# Mutating a nanobody against the CapF C-terminal domain

The target was a protein from the Microgenomates group, annotated as containing the C-terminal domain of the capsular polysaccharide assembling protein CapF. The binding site was a face made mostly of strands, including the stretch from residue 71 to 78, with loops around its rim.

Target sequence: MKPALLNPTYIRRDKRGDFFEMLNGSNWENLSYGKMKKGAVIGNHYHKKTYVFFFILSGSATVVTLNVKTSAGDSFTLSDNEGIWFEPYVTHAVVFKKESMFLMGKSIAYDKDNPDTYEYMVVEGK

Starting nanobody (VHH, 118 residues): QVQLQESGGGLVQPGGSLRLSCIASGRTLDTYTVGWFRQVPGKERTFVSGIFFDDGIAYYVNSVKGRFTISRDRAKNTVYLQMNSLKPEDTAVYYCAAFDLSTKKRYWGQGTQVTVSS

In silico complex, binder last:
Amino acid sequence: MKPALLNPTYIRRDKRGDFFEMLNGSNWENLSYGKMKKGAVIGNHYHKKTYVFFFILSGSATVVTLNVKTSAGDSFTLSDNEGIWFEPYVTHAVVFKKESMFLMGKSIAYDKDNPDTYEYMVVEGK
Amino acid sequence: QVQLQESGGGLVQPGGSLRLSCIASGRTLDTYTVGWFRQVPGKERTFVSGIFFDDGIAYYVNSVKGRFTISRDRAKNTVYLQMNSLKPEDTAVYYCAAFDLSTKKRYWGQGTQVTVSS
Repeated sequence: MKPALLNPTYIRRDKRGDFFEMLNGSNWENLSYGKMKKGAVIGNHYHKKTYVFFFILSGSATVVTLNVKTSAGDSFTLSDNEGIWFEPYVTHAVVFKKESMFLMGKSIAYDKDNPDTYEYMVVEGK
Repeated sequence: QVQLQESGGGLVQPGGSLRLSCIASGRTLDTYTVGWFRQVPGKERTFVSGIFFDDGIAYYVNSVKGRFTISRDRAKNTVYLQMNSLKPEDTAVYYCAAFDLSTKKRYWGQGTQVTVSS
């Protein structure tokens, strides 16, 4: 299965501001956010059991994917309030086009002794 | 909408070099991410290298790192792929793709054949 592009599941805009629902109806055991500088590269790994969603809250990035079982590779560009979902065995790397904030969720809690993370270099920036 | 035309493919010996060009017309690429993909018959098209057209930040899949260089010329609305130290496994049809950051539409060129063979 190719990675799936994600949009907010609900958006409310009114005089108070904007509200974005990024996911609804899923169970997630890890939630992280971060801020990355222009040109930063993160990822270059895959998981054997963990599903990952990744959203750009503000900014822009290109996501490069490679399915390690099929060798299928692609790239996707994300900007404000856009995301992507990674299934197991899809190595992924994120190249930030500009200073960005992102949200990341994982279906399995991080376990330091068995992190379900396998390095696989897809992209090198610079 | 943008139209892309690739050129520069051909037959080359292992260790040789080729320079691919992707000329865009219809719109400037200023708000685009541009990349090169390649496809071997019977396999899916796969990503090779990309560049943010406005500032020139480039990125590469590991298999071509150090051998391929992507670059752009904003004045000519053109993206290049310099391919050095070519190997038989680099043999493929190479496609230029432009991704419009604002509309999320992706546009493809027609492809150019690269053959690395003794």

Numbering runs sequentially along each chain, without an antibody numbering scheme. All the structures and outcomes here came from computation, and none was measured at the bench.

In the starting model, the nanobody's framework lay against target residues G73 to S75 and M121 to E124. CDR2 covered the target's T62, V64 and V95 and reached its K38 and K97, while CDR3 met D74, T77, S79 and E82. Each variant was made from, and compared with, the best design so far, called the parent.

## CDR2 and CDR3 on the strand face

I57R, in CDR2, was predicted to impair binding severely. The parent's isoleucine had rested against the target's K38, whereas the arginine variant could not be placed reliably on the target. A positive charge beside a lysine may have been repulsive, though without a dependable model that remains an inference.

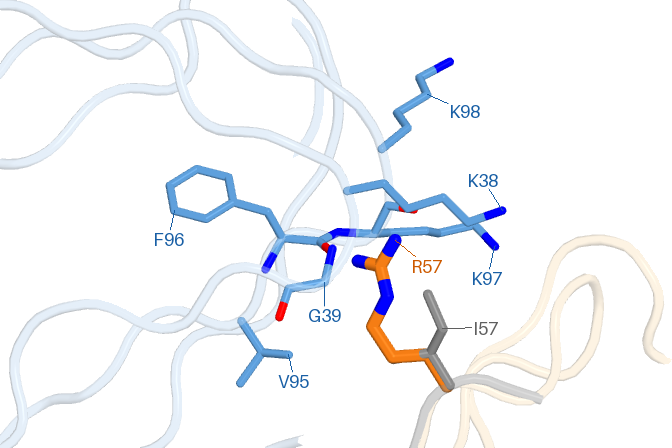
I57R overlaid on the parent's pose near target K38 and K97, with the old side chain gray, the new one orange and target residues blue. Throughout, dashed lines are the polar contacts of just the one model drawn; the text counts only contacts that most of the models share.

Computed binding also fell sharply with F99Y, in CDR3. The phenylalanine had leaned on the target's T77, and with tyrosine no trustworthy complex emerged. Tyrosine adds only a hydroxyl, so the ring tip may have had little room, but the contacts did not explain so large an effect.

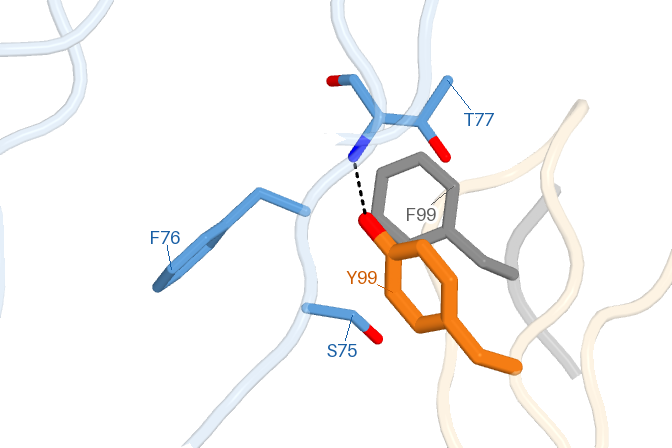
F99Y beside target S75, F76 and T77.

Y59N, in CDR2, was far inferior by the score. The tyrosine had hydrogen-bonded to the target's T62 and lain across T62, V64, V95 and V123. The variant's binding mode was unresolved. Asparagine is polar but short, and perhaps could not reach this surface.

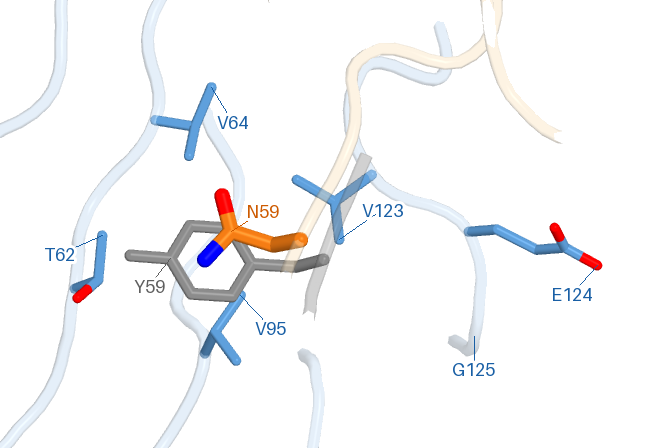
Y59N with target T62, V64, V95 and V123.

Pairing D54Q in CDR2 with F99Y was computed to be highly unfavorable. Glutamine removed the charge behind D54's salt bridge to the target's K97, the ring against T77 was altered again, and the complex became uncertain. Since F99Y had done as badly alone, this said little about D54Q.

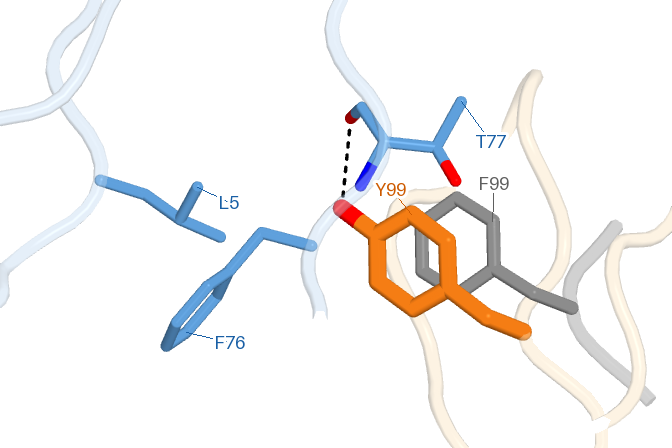
F99Y in the double mutant, with target L5, F76 and T77.

## The CDR3 base and target D74

R106L sent computed binding steeply down. The arginine had formed a salt bridge with the target's D74, a residue also touched by the nanobody's F37 and F47. Leucine cannot compensate a carboxylate in such surroundings, which may be why no credible pose was found.

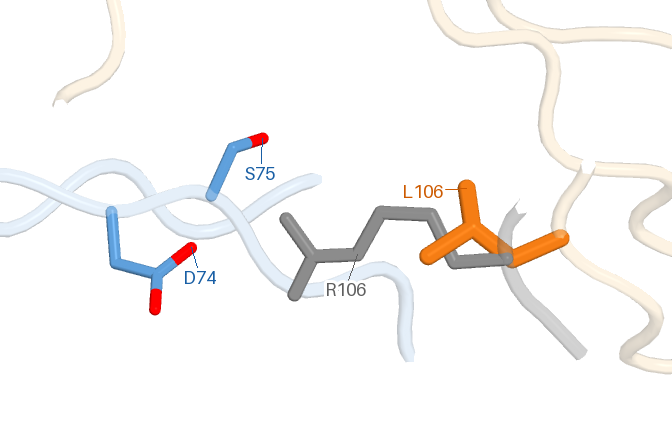
R106L next to target D74 and S75.

R106F was likewise predicted to impair binding greatly. A larger, aromatic side chain could not replace the bridge to the target's D74 either, and the placement was again unreliable. Together, the two variants suggested that this position needed arginine's charge or hydrogen bonding more than hydrophobic bulk.

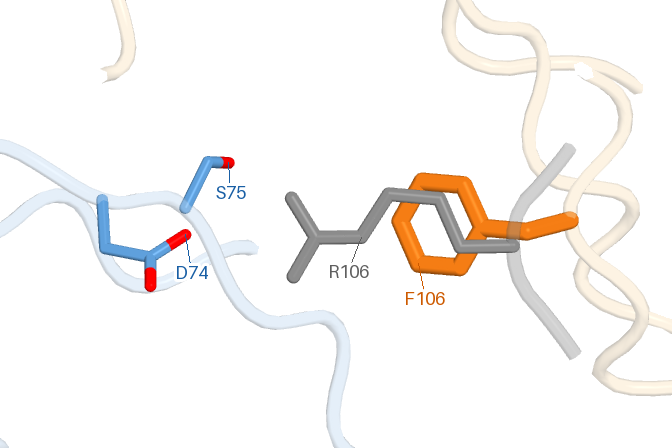
R106F next to target D74 and S75.

## The charged rim of the site

The CDR2 combination of D55E and I57T scored far below the parent. Both original residues had touched the target's K38, with D55 adding a salt bridge. Glutamate kept the charge on a longer arm, while threonine offered less nonpolar surface than isoleucine. No convincing complex resulted, and the two effects could not be separated.

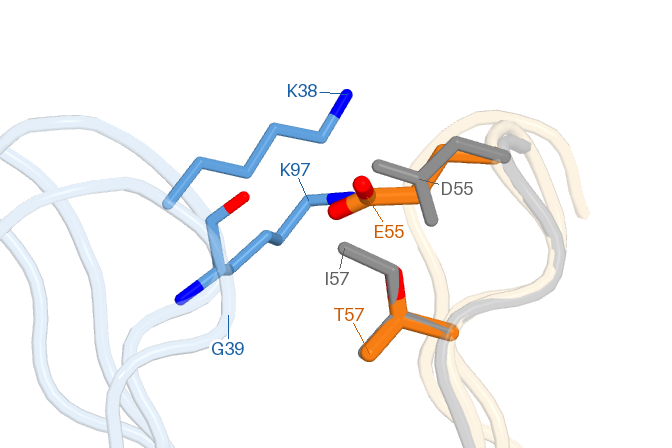
D55E and I57T overlaid on the parent's pose, with target K38, G39 and K97.

D54N together with K104R, in CDR3, was computed to be strongly unfavorable. D54 had paired with the target's K97, while K104 had hydrogen-bonded to its S79 and bridged to its E82. Asparagine gave up a charge, and arginine kept one in a broader shape. Either could have accounted for the loss of a dependable pose.

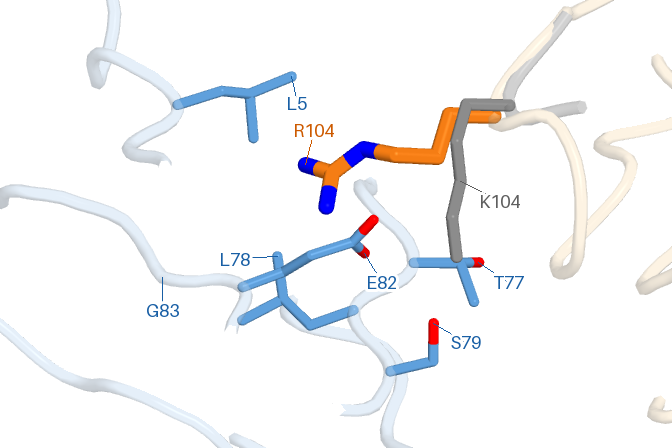
K104R overlaid on the parent's pose, with target T77, S79 and E82.

With D55L alone, computed binding dropped a long way. Leucine is not much larger than aspartate, but it could not keep the salt bridge to the target's K38, and the docking became uncertain. That pointed to a preference for an acid near this lysine-bearing edge.

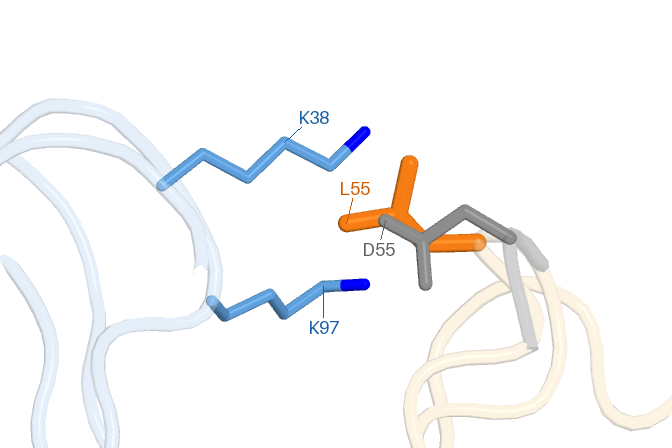
D55L overlaid on the parent's pose, with target K38 and K97.

Combining I57F and R106F gave a much inferior design by the score. A ring replaced the isoleucine that had met the target's K38, and the partner for its D74 was removed. The variant had no reliable pose, but R106F alone had produced the same result, leaving I57F's effect unknown.

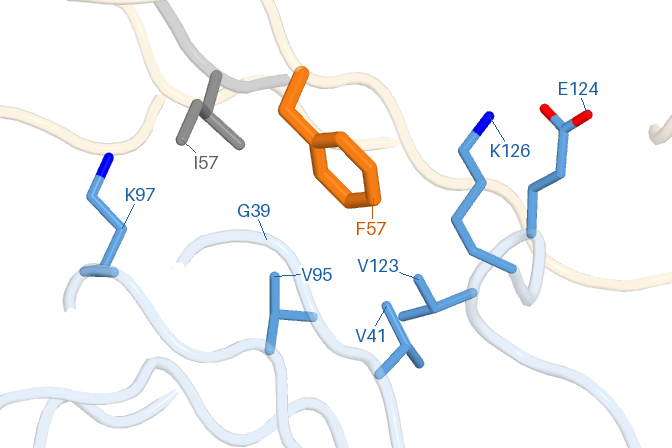
I57F with target G39, V95, K97 and V123.

## CDR3 along target T77 to E82

F99E with L101I was predicted to improve binding. Where phenylalanine had only rested on the target's T77, glutamate hydrogen-bonded to both its side chain and its backbone. Isoleucine kept leucine's contacts with the target's T77 and K97, and a backbone hydrogen bond to S79 appeared. Elsewhere, the nanobody's D55 gained a salt bridge to target K97, and its K104 settled against target T77.

A strand with exposed hydroxyl and backbone groups plausibly suited a well-placed polar partner, although neither mutation was tested alone. Both were carried forward in the new parent.

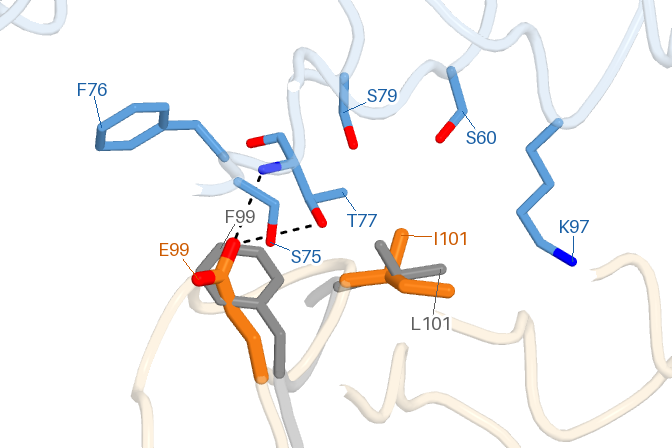
F99E and L101I with target S75, T77, S79 and K97.

Adding D54N and I101W lowered computed binding, though less drastically than the earlier losses. N54 kept no consistent contact in place of the salt bridge to the target's K97. Tryptophan still touched the target's T77 and K97 and also reached S60, but the backbone bond to S79 disappeared, as did a hydrogen bond from the nanobody's E99 to T77. The large ring may have displaced the loop, or the missing charge may have mattered. The parent stayed.

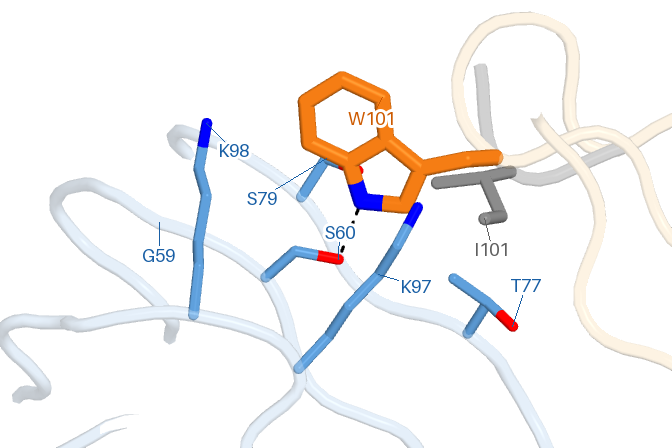
I101W with target S60, T77, S79 and K97.

E99L plus K104I was computed to be very unfavorable. These hydrophobic side chains could reproduce neither E99's hydrogen bonds to the target's T77 nor K104's polar links to its S79 and E82. The complex could no longer be modelled with confidence, and the cost could not be divided between them.

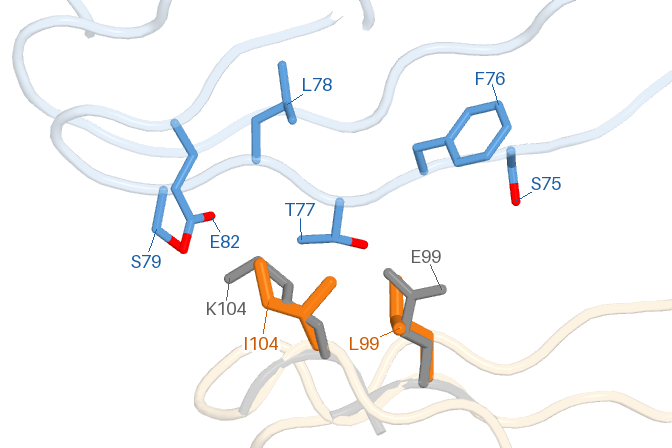
E99L and K104I overlaid on the parent's pose, with target T77, S79 and E82.

K104L by itself was predicted to impair binding heavily. The lysine had lain along the target's T77 and L78 while its amine served S79 and E82. Leucine could mimic only the nonpolar stem, and no dependable pose remained, suggesting that the charged tip mattered.

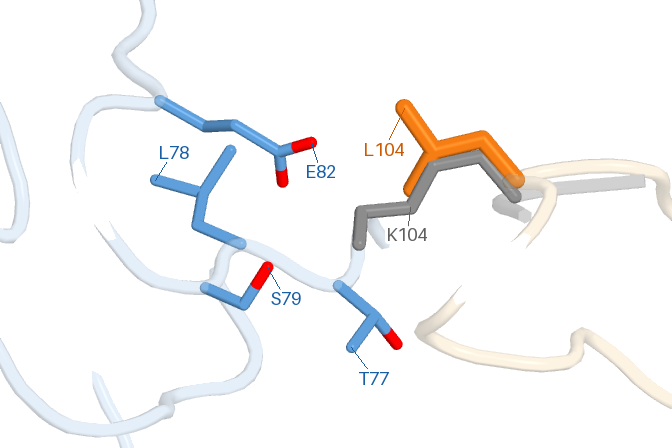
K104L with target T77, L78, S79 and E82.

D55F with K104V was also far inferior by the score. In this parent, D55 had bridged to the target's K38 and K97, and K104 to its E82. Both charges were removed at once and the binding mode became unclear. The result agreed with the single leucine mutations at these positions without isolating either change.

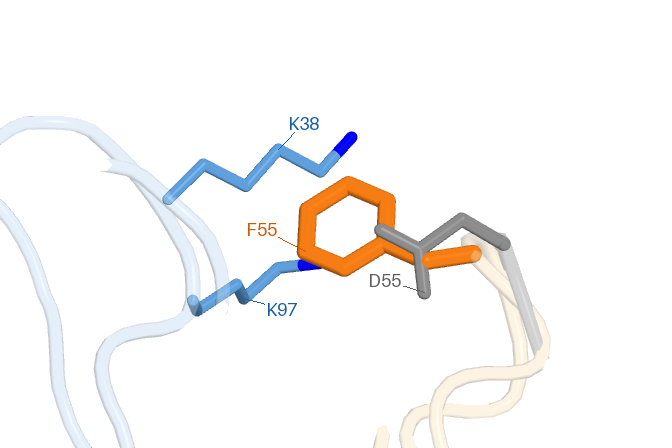
D55F overlaid on the parent's pose, with target K38 and K97.

## Target T62 and the E82 edge

Y59Q, in CDR2, raised computed binding greatly. In the parent, the tyrosine had covered the target's T62, V64 and V95, whereas glutamine touched only T62. The surrounding interface shifted too. The nanobody's F52 moved from target T62 to T77, and its K104 gained contact with target L5 and a hydrogen bond to the T77 backbone. Salt bridges from the nanobody's D54 to K97 and D55 to K38 were lost.

The local contacts alone did not explain the gain. Removing the ring may have let the nanobody seat differently, with glutamine retaining a reach that asparagine lacked, although Y59N had been tested in an earlier parent. Y59Q was carried forward.

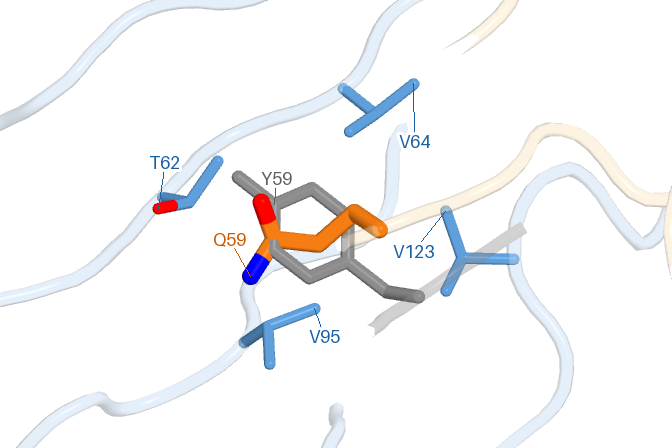
Y59Q with target T62, V64, V95 and V123.

On this new parent, K104N was computed to be sharply unfavorable. The lysine had touched the target's L5, hydrogen-bonded to the T77 backbone and bridged to E82. Asparagine is shorter and neutral, and the variant could not be docked convincingly, so polarity alone seemed insufficient.

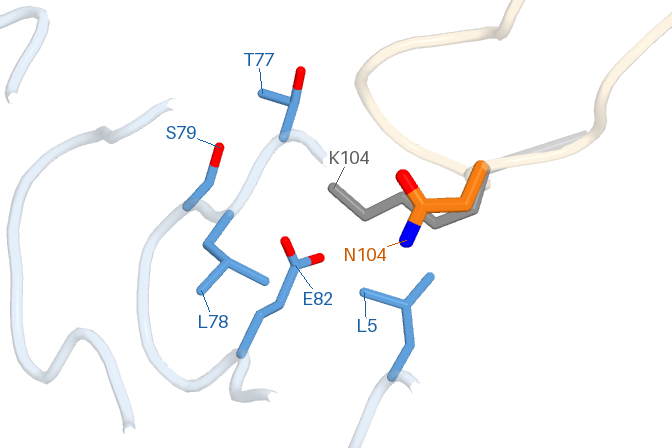
K104N with target L5, T77 and E82.

K104G was predicted to impair binding markedly as well. Glycine left no side chain to meet the target's L5 or E82, and it may also have loosened CDR3. The pose was again uncertain, consistent with a need for a long, positively charged residue here.

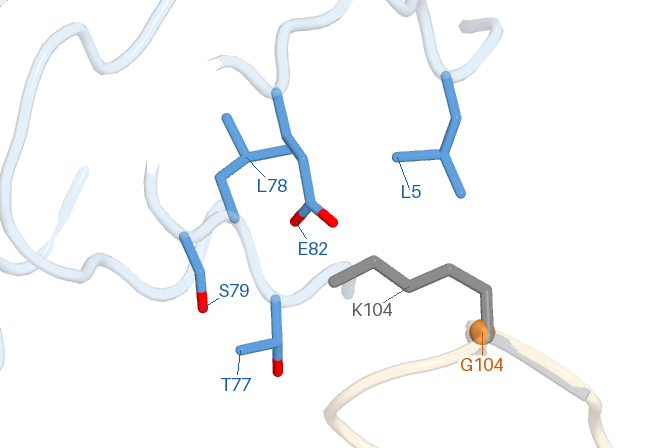
K104G with target L5, T77 and E82.

## What this target wants from a binder

The best design carried Y59Q, F99E and L101I. It was predicted to bind far better than the starting nanobody, and its interface was modelled with confidence.

Final sequence: QVQLQESGGGLVQPGGSLRLSCIASGRTLDTYTVGWFRQVPGKERTFVSGIFFDDGIAQYVNSVKGRFTISRDRAKNTVYLQMNSLKPEDTAVYYCAAEDISTKKRYWGQGTQVTVSS

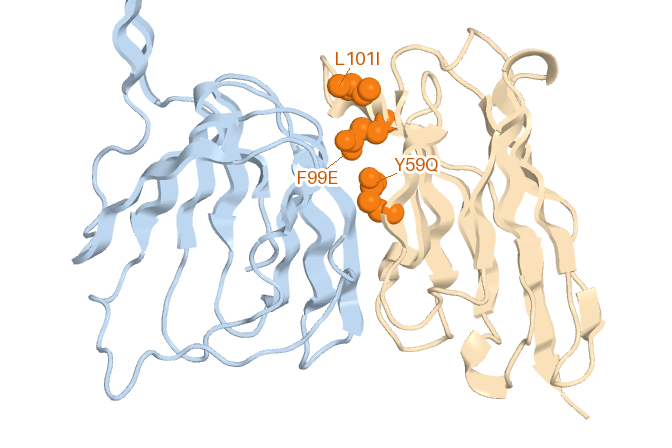
The final complex, with the target pale blue, the nanobody pale orange and the side chains that differ from the start as orange spheres.

The predictions favored a nanobody whose framework lay along the target's strand face. In the final model, the nanobody's R45, T46 and F47 hydrogen-bonded to the backbone of target G73. Its F37 and F47 covered target D74, and its N62 met target M121 and V122. None of these framework positions was mutated, so their importance rested on the model alone.

Around that core, the predictions favored complementary charges: binder R106 for target D74, K104 for target E82, and D55 for target K97. Hydrophobic replacements at these positions scored poorly, as did short neutral ones at 104. D54's value was less certain, since it was never mutated alone and its salt bridge was absent from the final model.

In CDR2, the predictions preferred glutamine at 59, against target T62, and supported keeping isoleucine at 57, which ended up against target K97. Asparagine at 59 and arginine at 57 were choices to avoid. In CDR3, they favored E99 with I101 as a pair, though neither kept a steady target contact in the final model. Tyrosine at 99 was disfavored, and tryptophan at 101 was suspect. Overall, the predictions favored preserving the charges at 55, 104 and 106 and using moderately sized side chains near the target's T62 and T77.